Mutations in a minibinder against the flagellar export protein FliJ

The target is FliJ from Bacillaceae, with the sequence: MSFRYTLQKVLEIKEKDKQEKQQMYITATQTFEETATQLYNLLKRKEEIESDYRTKLEKGIVVFELQRHQSVMSGLQRNIEEQQFKTNVAREQMVQTQDVLTKSSIDVKTFEIMKERKYEQYLFEEKAKENQFMDEISVQLYVNRNKVRA

The starting minibinder is: MSISDMKNPEPIQELFAFLGRQKADVEQRAEDAGGDEDADEKARNALLNIRYMRKEAERLMAQA

In silico complex, binder last:
């Protein structure tokens, strides 16, 4: 029994394409996690500094300490905005690579289904050939039995 | 600490509360900016990052 799928090379190309897109998605996801972790750490530091400042205000604060707090917070806010941008870019890349991987996965599935249908058709045709061969044998046996005296 | 290290329920609840506070802060800053297009775009991007951080934390909790 020999089944040959005429689009097998295309399926193999699509499988390689899917693997490449999968690796791109994994890498983009890792980049997003890294940038999001750094963003979380910056936001957490901002909360800690704000909490410490609130506690100092209850005890009384001198002008120098207020000015220092404002300078630190201004610098931190700039760092947060920079990290927000990096995280947004990484998120957009992760979403894009996920969409591309999904499309590539659908392509592979499409050719797999086509291959499966072709194999089913092949099996049906092989059974039909077998049945025709058996019918031909039966006809030949009938003809041989009924050879007339001639 | 990384987001991927937050698998215990106690730190995760603290993360959700933290992200809620960050969301409120972003919304307040956008309100204070009075409809400025640049501020609105920055706010939308920050809110999307917070949403995705929350989704990652939820995914990690589901694996525990």
């Amino acid at each position: 029994m020999s089944f040959r799928y005429t689009l097998q090379k295309v399926l193999e190309i699509k499988e390689k394409d899917k693997q490449e897109k999968q690796q791109m998605y994994i890498t983009a996801t890792q980049t997003f996690e890294e940038t999001a972790t750094q963003l979380y750490n910056l936001l957490k530091r901002k909360e800690e500094i704000e909490s410490d400042y609130r506690t100092k205000l209850e005890k009384g604060i001198v002008v120098f300490e207020l000015q220092r707090h404002q300078s630190v917070m201004s610098g931190l806010q700039r760092n947060i905005e920079e990290q927000q941008f990096k995280t947004n870019v990484a998120r957009e890349q992760m979403v894009q690579t996920q969409d591309v991987l999904t499309k590539s996965s659908i392509d592979v599935k499409t050719f797999e289904i086509m291959k499966e249908r072709k194999y089913e058709q092949y099996l049906f045709e092989e059974k039909a050939k077998e049945n025709q061969f058996m019918d031909e044998i039966s006809v030949q046996l009938y003809v041989n039995r009924n050879k007339v005296r001639a | 600490m990384s987001i991927s290290d937050m698998k215990n329920p106690e730190p995760i609840q603290e993360l959700f509360a933290f992200l809620g506070r960050q969301k409120a802060d972003v919304e307040q800053r956008a309100e204070d900016a009075g409809g400025d297009e640049d501020a609105d775009e920055k706010a939308r991007n920050a809110l999307l990052n917070i949403r995705y951080m929350r989704k990652e934390a939820e995914r990690l909790m589901a694996q525990a």

All structures and binding effects here are computed rather than measured, and may be mistaken.

1. The first candidate changes the binder's arginine 21 to lysine and asparagine 49 to arginine, and is predicted to bind far worse than the starting design, which remains the current lead. Arg21, in helix 1, forms a salt bridge with the target's Glu47, while Asn49, in helix 2, hydrogen-bonds to the target's Gln84, Asn88 and Arg91. The candidate has no reliable placement. A long, positive side chain may fit poorly beside Arg91, but the two effects cannot be separated.

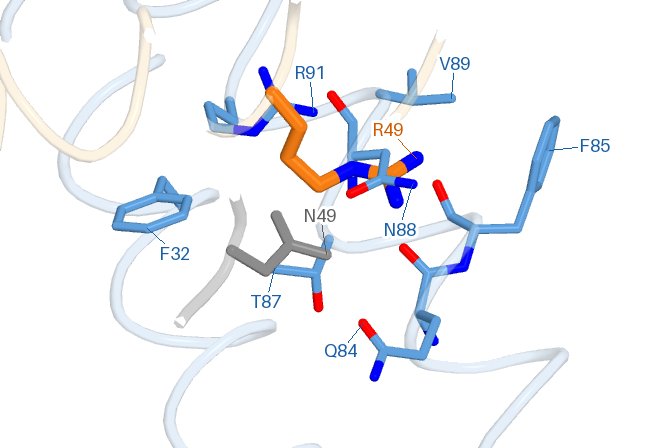
Asparagine 49 to arginine, overlaid on the earlier pose near the target's Gln84, Asn88 and Arg91, with the old side chain gray, the new one orange and target residues blue. Throughout, dashed lines are the polar contacts of just the one model drawn; a bond that most other predictions lack is treated as absent in the text.

2. Mutating methionine 1 to tyrosine and arginine 21 to glutamate is predicted to be harmful. Met1, at the binder's tip, only grazes the target's Thr37, Tyr40 and Asn41. The model cannot place this candidate with confidence, perhaps because Glu21 turns the attraction to the target's Glu47 into repulsion.

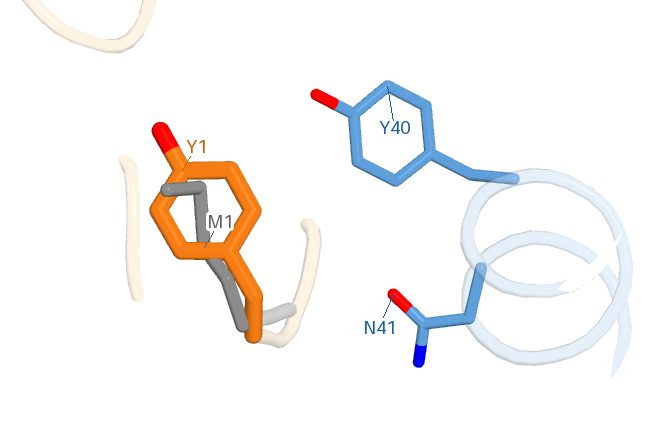
Methionine 1 to tyrosine, with the target's Tyr40 and Asn41.

3. With serine 2 to asparagine and methionine 53 to tryptophan, the binder is much less likely to bind, by the model. Ser2, in the opening loop, rests against the target's Thr37, and Met53, in helix 2, against its Ala36 and Leu39. No dependable complex emerges. The rigid indole may be too bulky for a space that suits flexible methionine, although Asn2 could contribute.

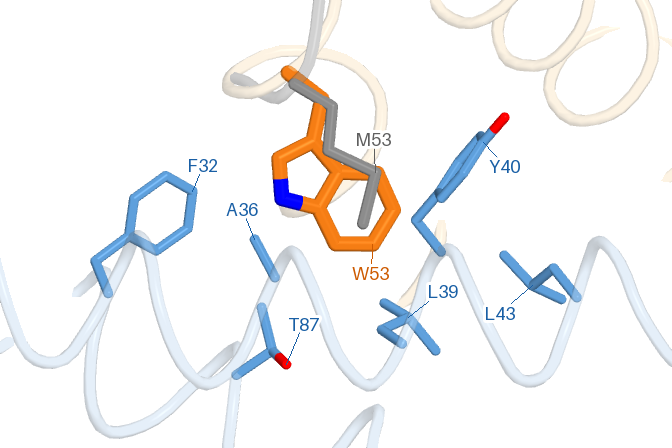
Methionine 53 to tryptophan, overlaid on the earlier pose near the target's Ala36, Leu39 and Tyr40.

4. Asparagine 49 to glutamate, on its own, is computed to be strongly unfavorable, and the binding mode becomes uncertain. Asparagine can both donate and accept hydrogen bonds, whereas the longer glutamate ordinarily only accepts them. The polar site around the target's Gln84, Asn88 and Arg91 seems to need the short, neutral amide.

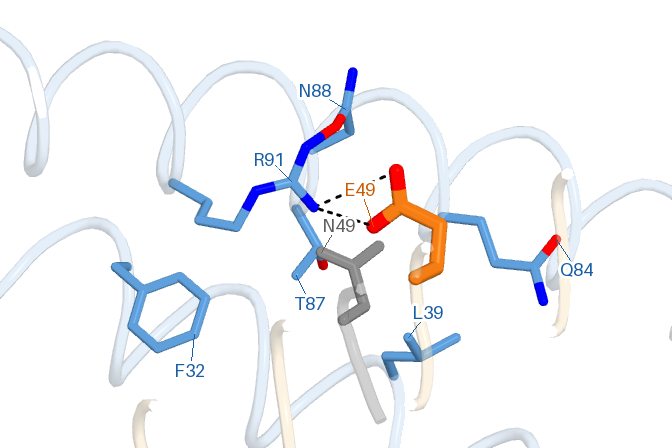
Asparagine 49 to glutamate, with the target's Gln84, Thr87, Asn88 and Arg91.

5. The candidate with asparagine 45 to serine and tyrosine 52 to aspartate is predicted to bind far worse. In helix 2 of the current lead, Asn45 touches the target's Asn88, and Tyr52 lies against its Phe32, Arg91, Met94 and Val95. The new complex is poorly defined, plausibly because a small, charged residue cannot cover this largely hydrophobic patch.

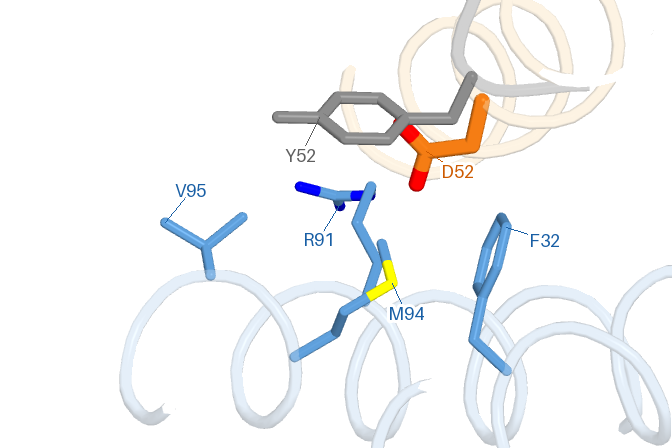
Tyrosine 52 to aspartate, overlaid on the earlier pose near the target's Phe32, Arg91, Met94 and Val95.

6. Leucine 15 to glutamine with asparagine 49 to leucine is predicted to be very harmful. The model finds no convincing arrangement. Gln15 puts a polar group where helix 1 meets the ring of the target's Tyr40, and the Leu49 side chain cannot make asparagine's hydrogen bonds. Either could account for the loss.

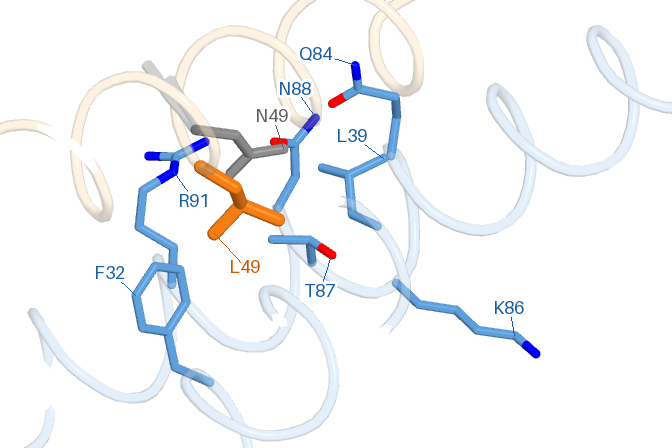
Asparagine 49 to leucine, overlaid on the earlier pose near the target's Gln84, Asn88 and Arg91.

7. Changing serine 2 to glutamate and leucine 15 to lysine makes the candidate far less likely to bind, by the model. Charges replace the residues touching the target's Thr37 and Tyr40, and no trustworthy pose results. Together with candidate 6, this suggests a hydrophobic preference at position 15, though neither isolates it.

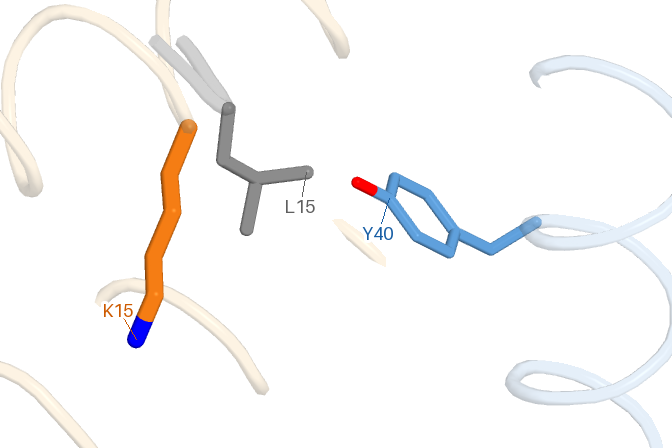
Leucine 15 to lysine, overlaid on the earlier pose beside the target's Tyr40.

8. Arginine 29 to glutamate with asparagine 45 to aspartate is predicted to be harmless but no better, so the starting design stays the current lead. In helix 1, Arg29 sits near the target's similarly charged Lys46, while Glu29 makes no lasting contact. Asp45 keeps the contact with the target's Asn88 and adds a hydrogen bond. These apparent improvements bring no net computed benefit.

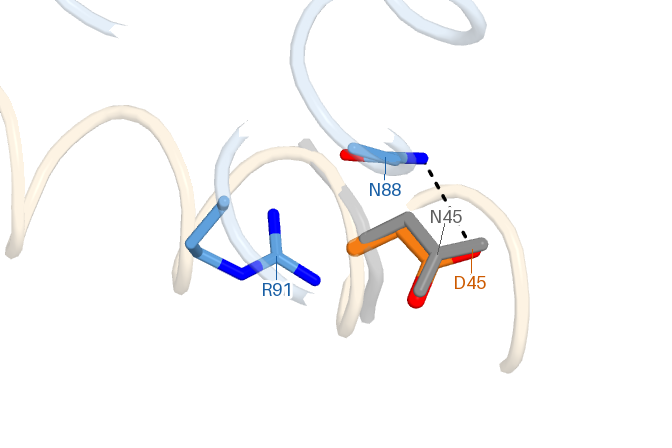
Asparagine 45 to aspartate, with the target's Asn88 and Arg91.

9. The combination of tyrosine 52 to leucine and methionine 53 to leucine is computed to be highly unfavorable, leaving the binder without a well-defined position. Both sites stay hydrophobic, so shape probably matters. Branched leucine may match neither the flat ring against the target's Phe32 nor methionine's reach toward its Ala36 and Leu39.

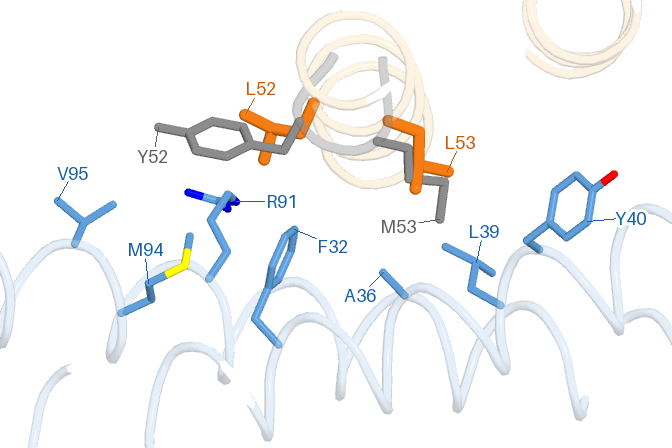
Tyrosine 52 and methionine 53 to leucine, with the target's Phe32, Ala36, Leu39 and Met94.

10. With asparagine 45 to leucine and tyrosine 52 to phenylalanine, the candidate is predicted to bind better and becomes the current lead. Phe52 still meets the target's Phe32, Arg91 and Met94, though not Val95, so the hydroxyl appears dispensable. Leu45 lies against the target's Asn88 and hydrogen-bonds to it through the backbone. Elsewhere, the binder's Lys42 gains a salt bridge to Glu81, its Arg29 reaches Gln77, and its Leu48 leaves Arg91. Neither mutation can be credited alone.

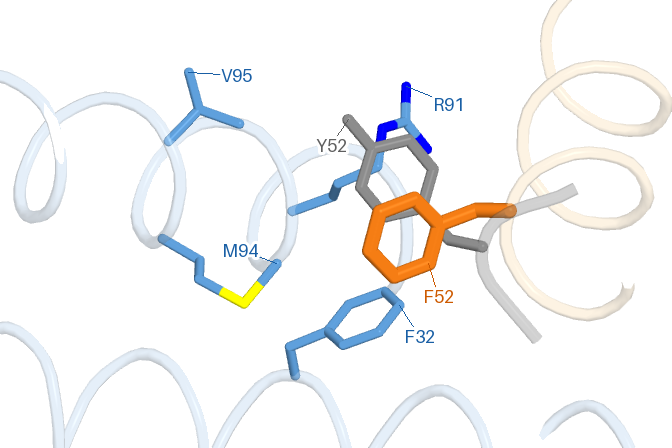
Tyrosine 52 to phenylalanine, with the target's Phe32, Arg91, Met94 and Val95.

11. Aspartate 5 to glutamate with alanine 64 to leucine is predicted to be helpful, and both are carried forward. These terminal loop positions have no persistent target contact before or after, and the binder's Met6 loses touch with the target's Tyr40. The contacts do not explain the gain.

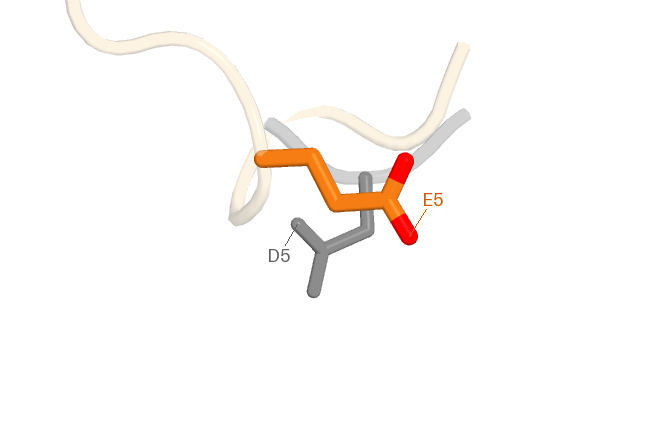
Aspartate 5 to glutamate, with no target residue close enough to be drawn.

12. Glutamate 56 to isoleucine is computed to be favorable and joins the current lead. This helix 2 glutamate has no stable contact in the preceding lead, and in the starting design lies near the target's likewise negative Glu33. Ile56 settles against the target's Phe32, probably extending the hydrophobic surface beside the binder's Phe52. The binder's Ile3, Ser4 and Leu48 also pick up contacts with Thr37, Glu33 and Arg91, respectively, while its Leu45 and Asn49 lose hydrogen bonds to Asn88.

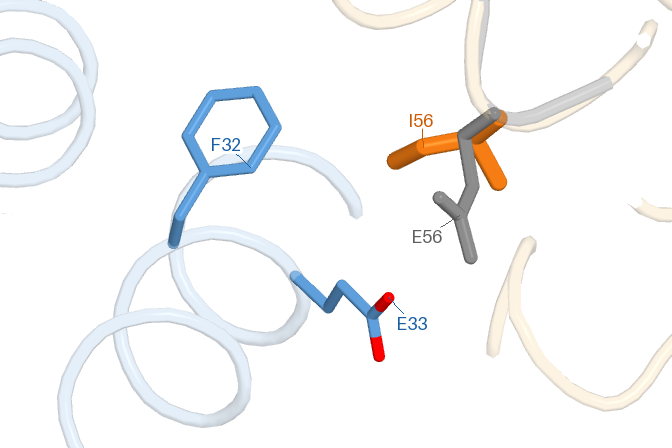
Glutamate 56 to isoleucine, with the old binder overlaid on the new pose near the target's Phe32 and Glu33.

13. The candidate carrying glutamine 22 to tyrosine and leucine 48 to threonine is predicted to bind about as well as the current lead and is not retained. Tyr22, in helix 1, keeps the contact with the target's Leu43 and adds a hydrogen bond to its Gln84. Thr48, in helix 2, touches the target's Arg91 as leucine does. Both positions seem tolerant, unless the effects cancel.

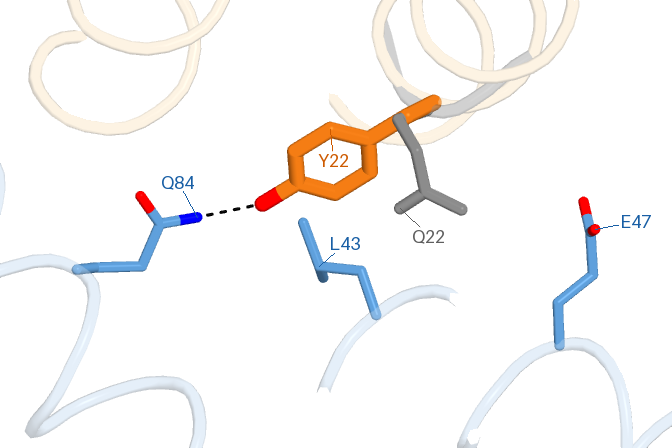
Glutamine 22 to tyrosine, with the target's Leu43, Glu47 and Gln84.

14. Phenylalanine 18 to tyrosine leaves the binder much less likely to bind, by the model. Phe18, in helix 1, nestles among the target's Tyr40, Leu43, Lys44 and Glu47, whereas the mutant cannot be reliably positioned. The added hydroxyl may be crowded, or buried without a hydrogen-bonding partner.

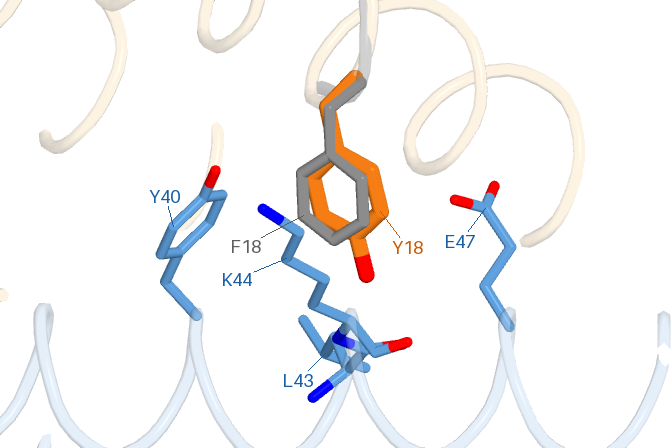
Phenylalanine 18 to tyrosine, with the target's Tyr40, Leu43, Lys44 and Glu47.

15. Mutating phenylalanine 52 to methionine is predicted to be harmful. In the current lead, Phe52 contacts the target's Phe32, Arg91, Met94 and Val95, but Met52 keeps only Phe32 and Arg91. Restored hydrogen bonds from the binder's Leu45 and Asn49 to Asn88 do not compensate. As with aspartate and leucine here, the likely shortfall is the missing aromatic ring.

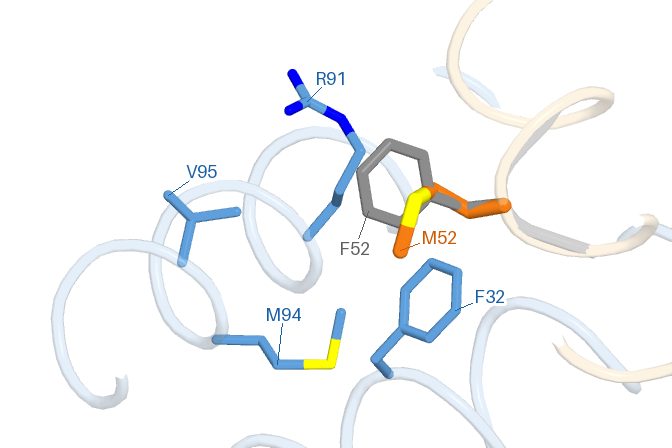
Phenylalanine 52 to methionine, with the target's Phe32, Arg91, Met94 and Val95.

16. Serine 4 to alanine with aspartate 25 to leucine is predicted to bind better, and both mutations are kept. Ala4, in the opening loop, touches the target's Glu33 as serine does. In helix 1, Asp25 only brushes the target's Lys46, and Leu25 makes no consistent contact. The benefit may be indirect: the binder's Asn49 regains its hydrogen bond to Asn88 and its Met53 meets Tyr40, although its Lys42 and Asn49 lose close contact with Glu81 and Leu39, respectively.

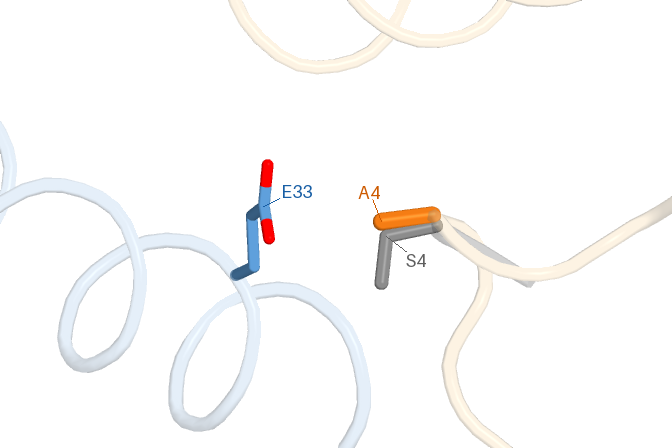
Serine 4 to alanine, with the target's Glu33.

Candidate 16 is the best overall, combining the mutations of candidates 10, 11, 12 and 16. It has a confidently modelled interface and is predicted to bind far better than the starting design.

Its sequence is: MSIAEMKNPEPIQELFAFLGRQKALVEQRAEDAGGDEDADEKARLALLNIRFMRKIAERLMAQL

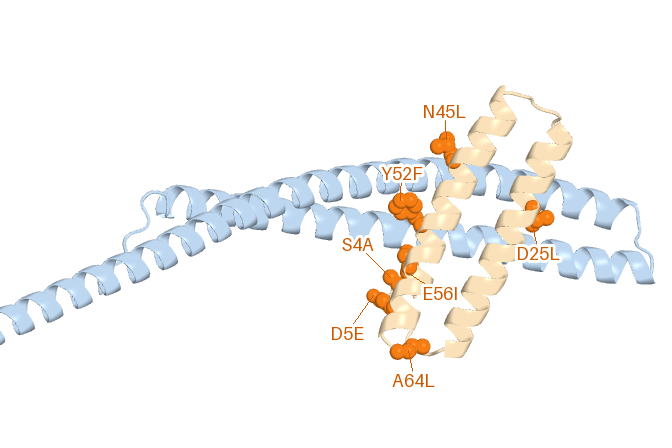
The final complex, with the target pale blue, the binder pale orange and side chains that differ from the start as orange spheres.

Against this helical face of FliJ, the predictions favor phenylalanine at binder position 18, beside the target's Tyr40 and Leu43, and asparagine at 49, within reach of Gln84, Asn88 and Arg91. They also favor an aromatic ring at 52 over the target's Phe32, Met94 and Val95, with hydrophobic isoleucine alongside at 56. Evidence from paired mutations more tentatively supports keeping the binder's Ser2, Leu15 and Met53, and its Arg21 opposite the target's Glu47. Binder positions 22, 29, 45 and 48 appear more forgiving. The predictions disfavor a hydroxyl on the ring at 18, a charged or hydrophobic replacement at 49, and loss of the ring at 52.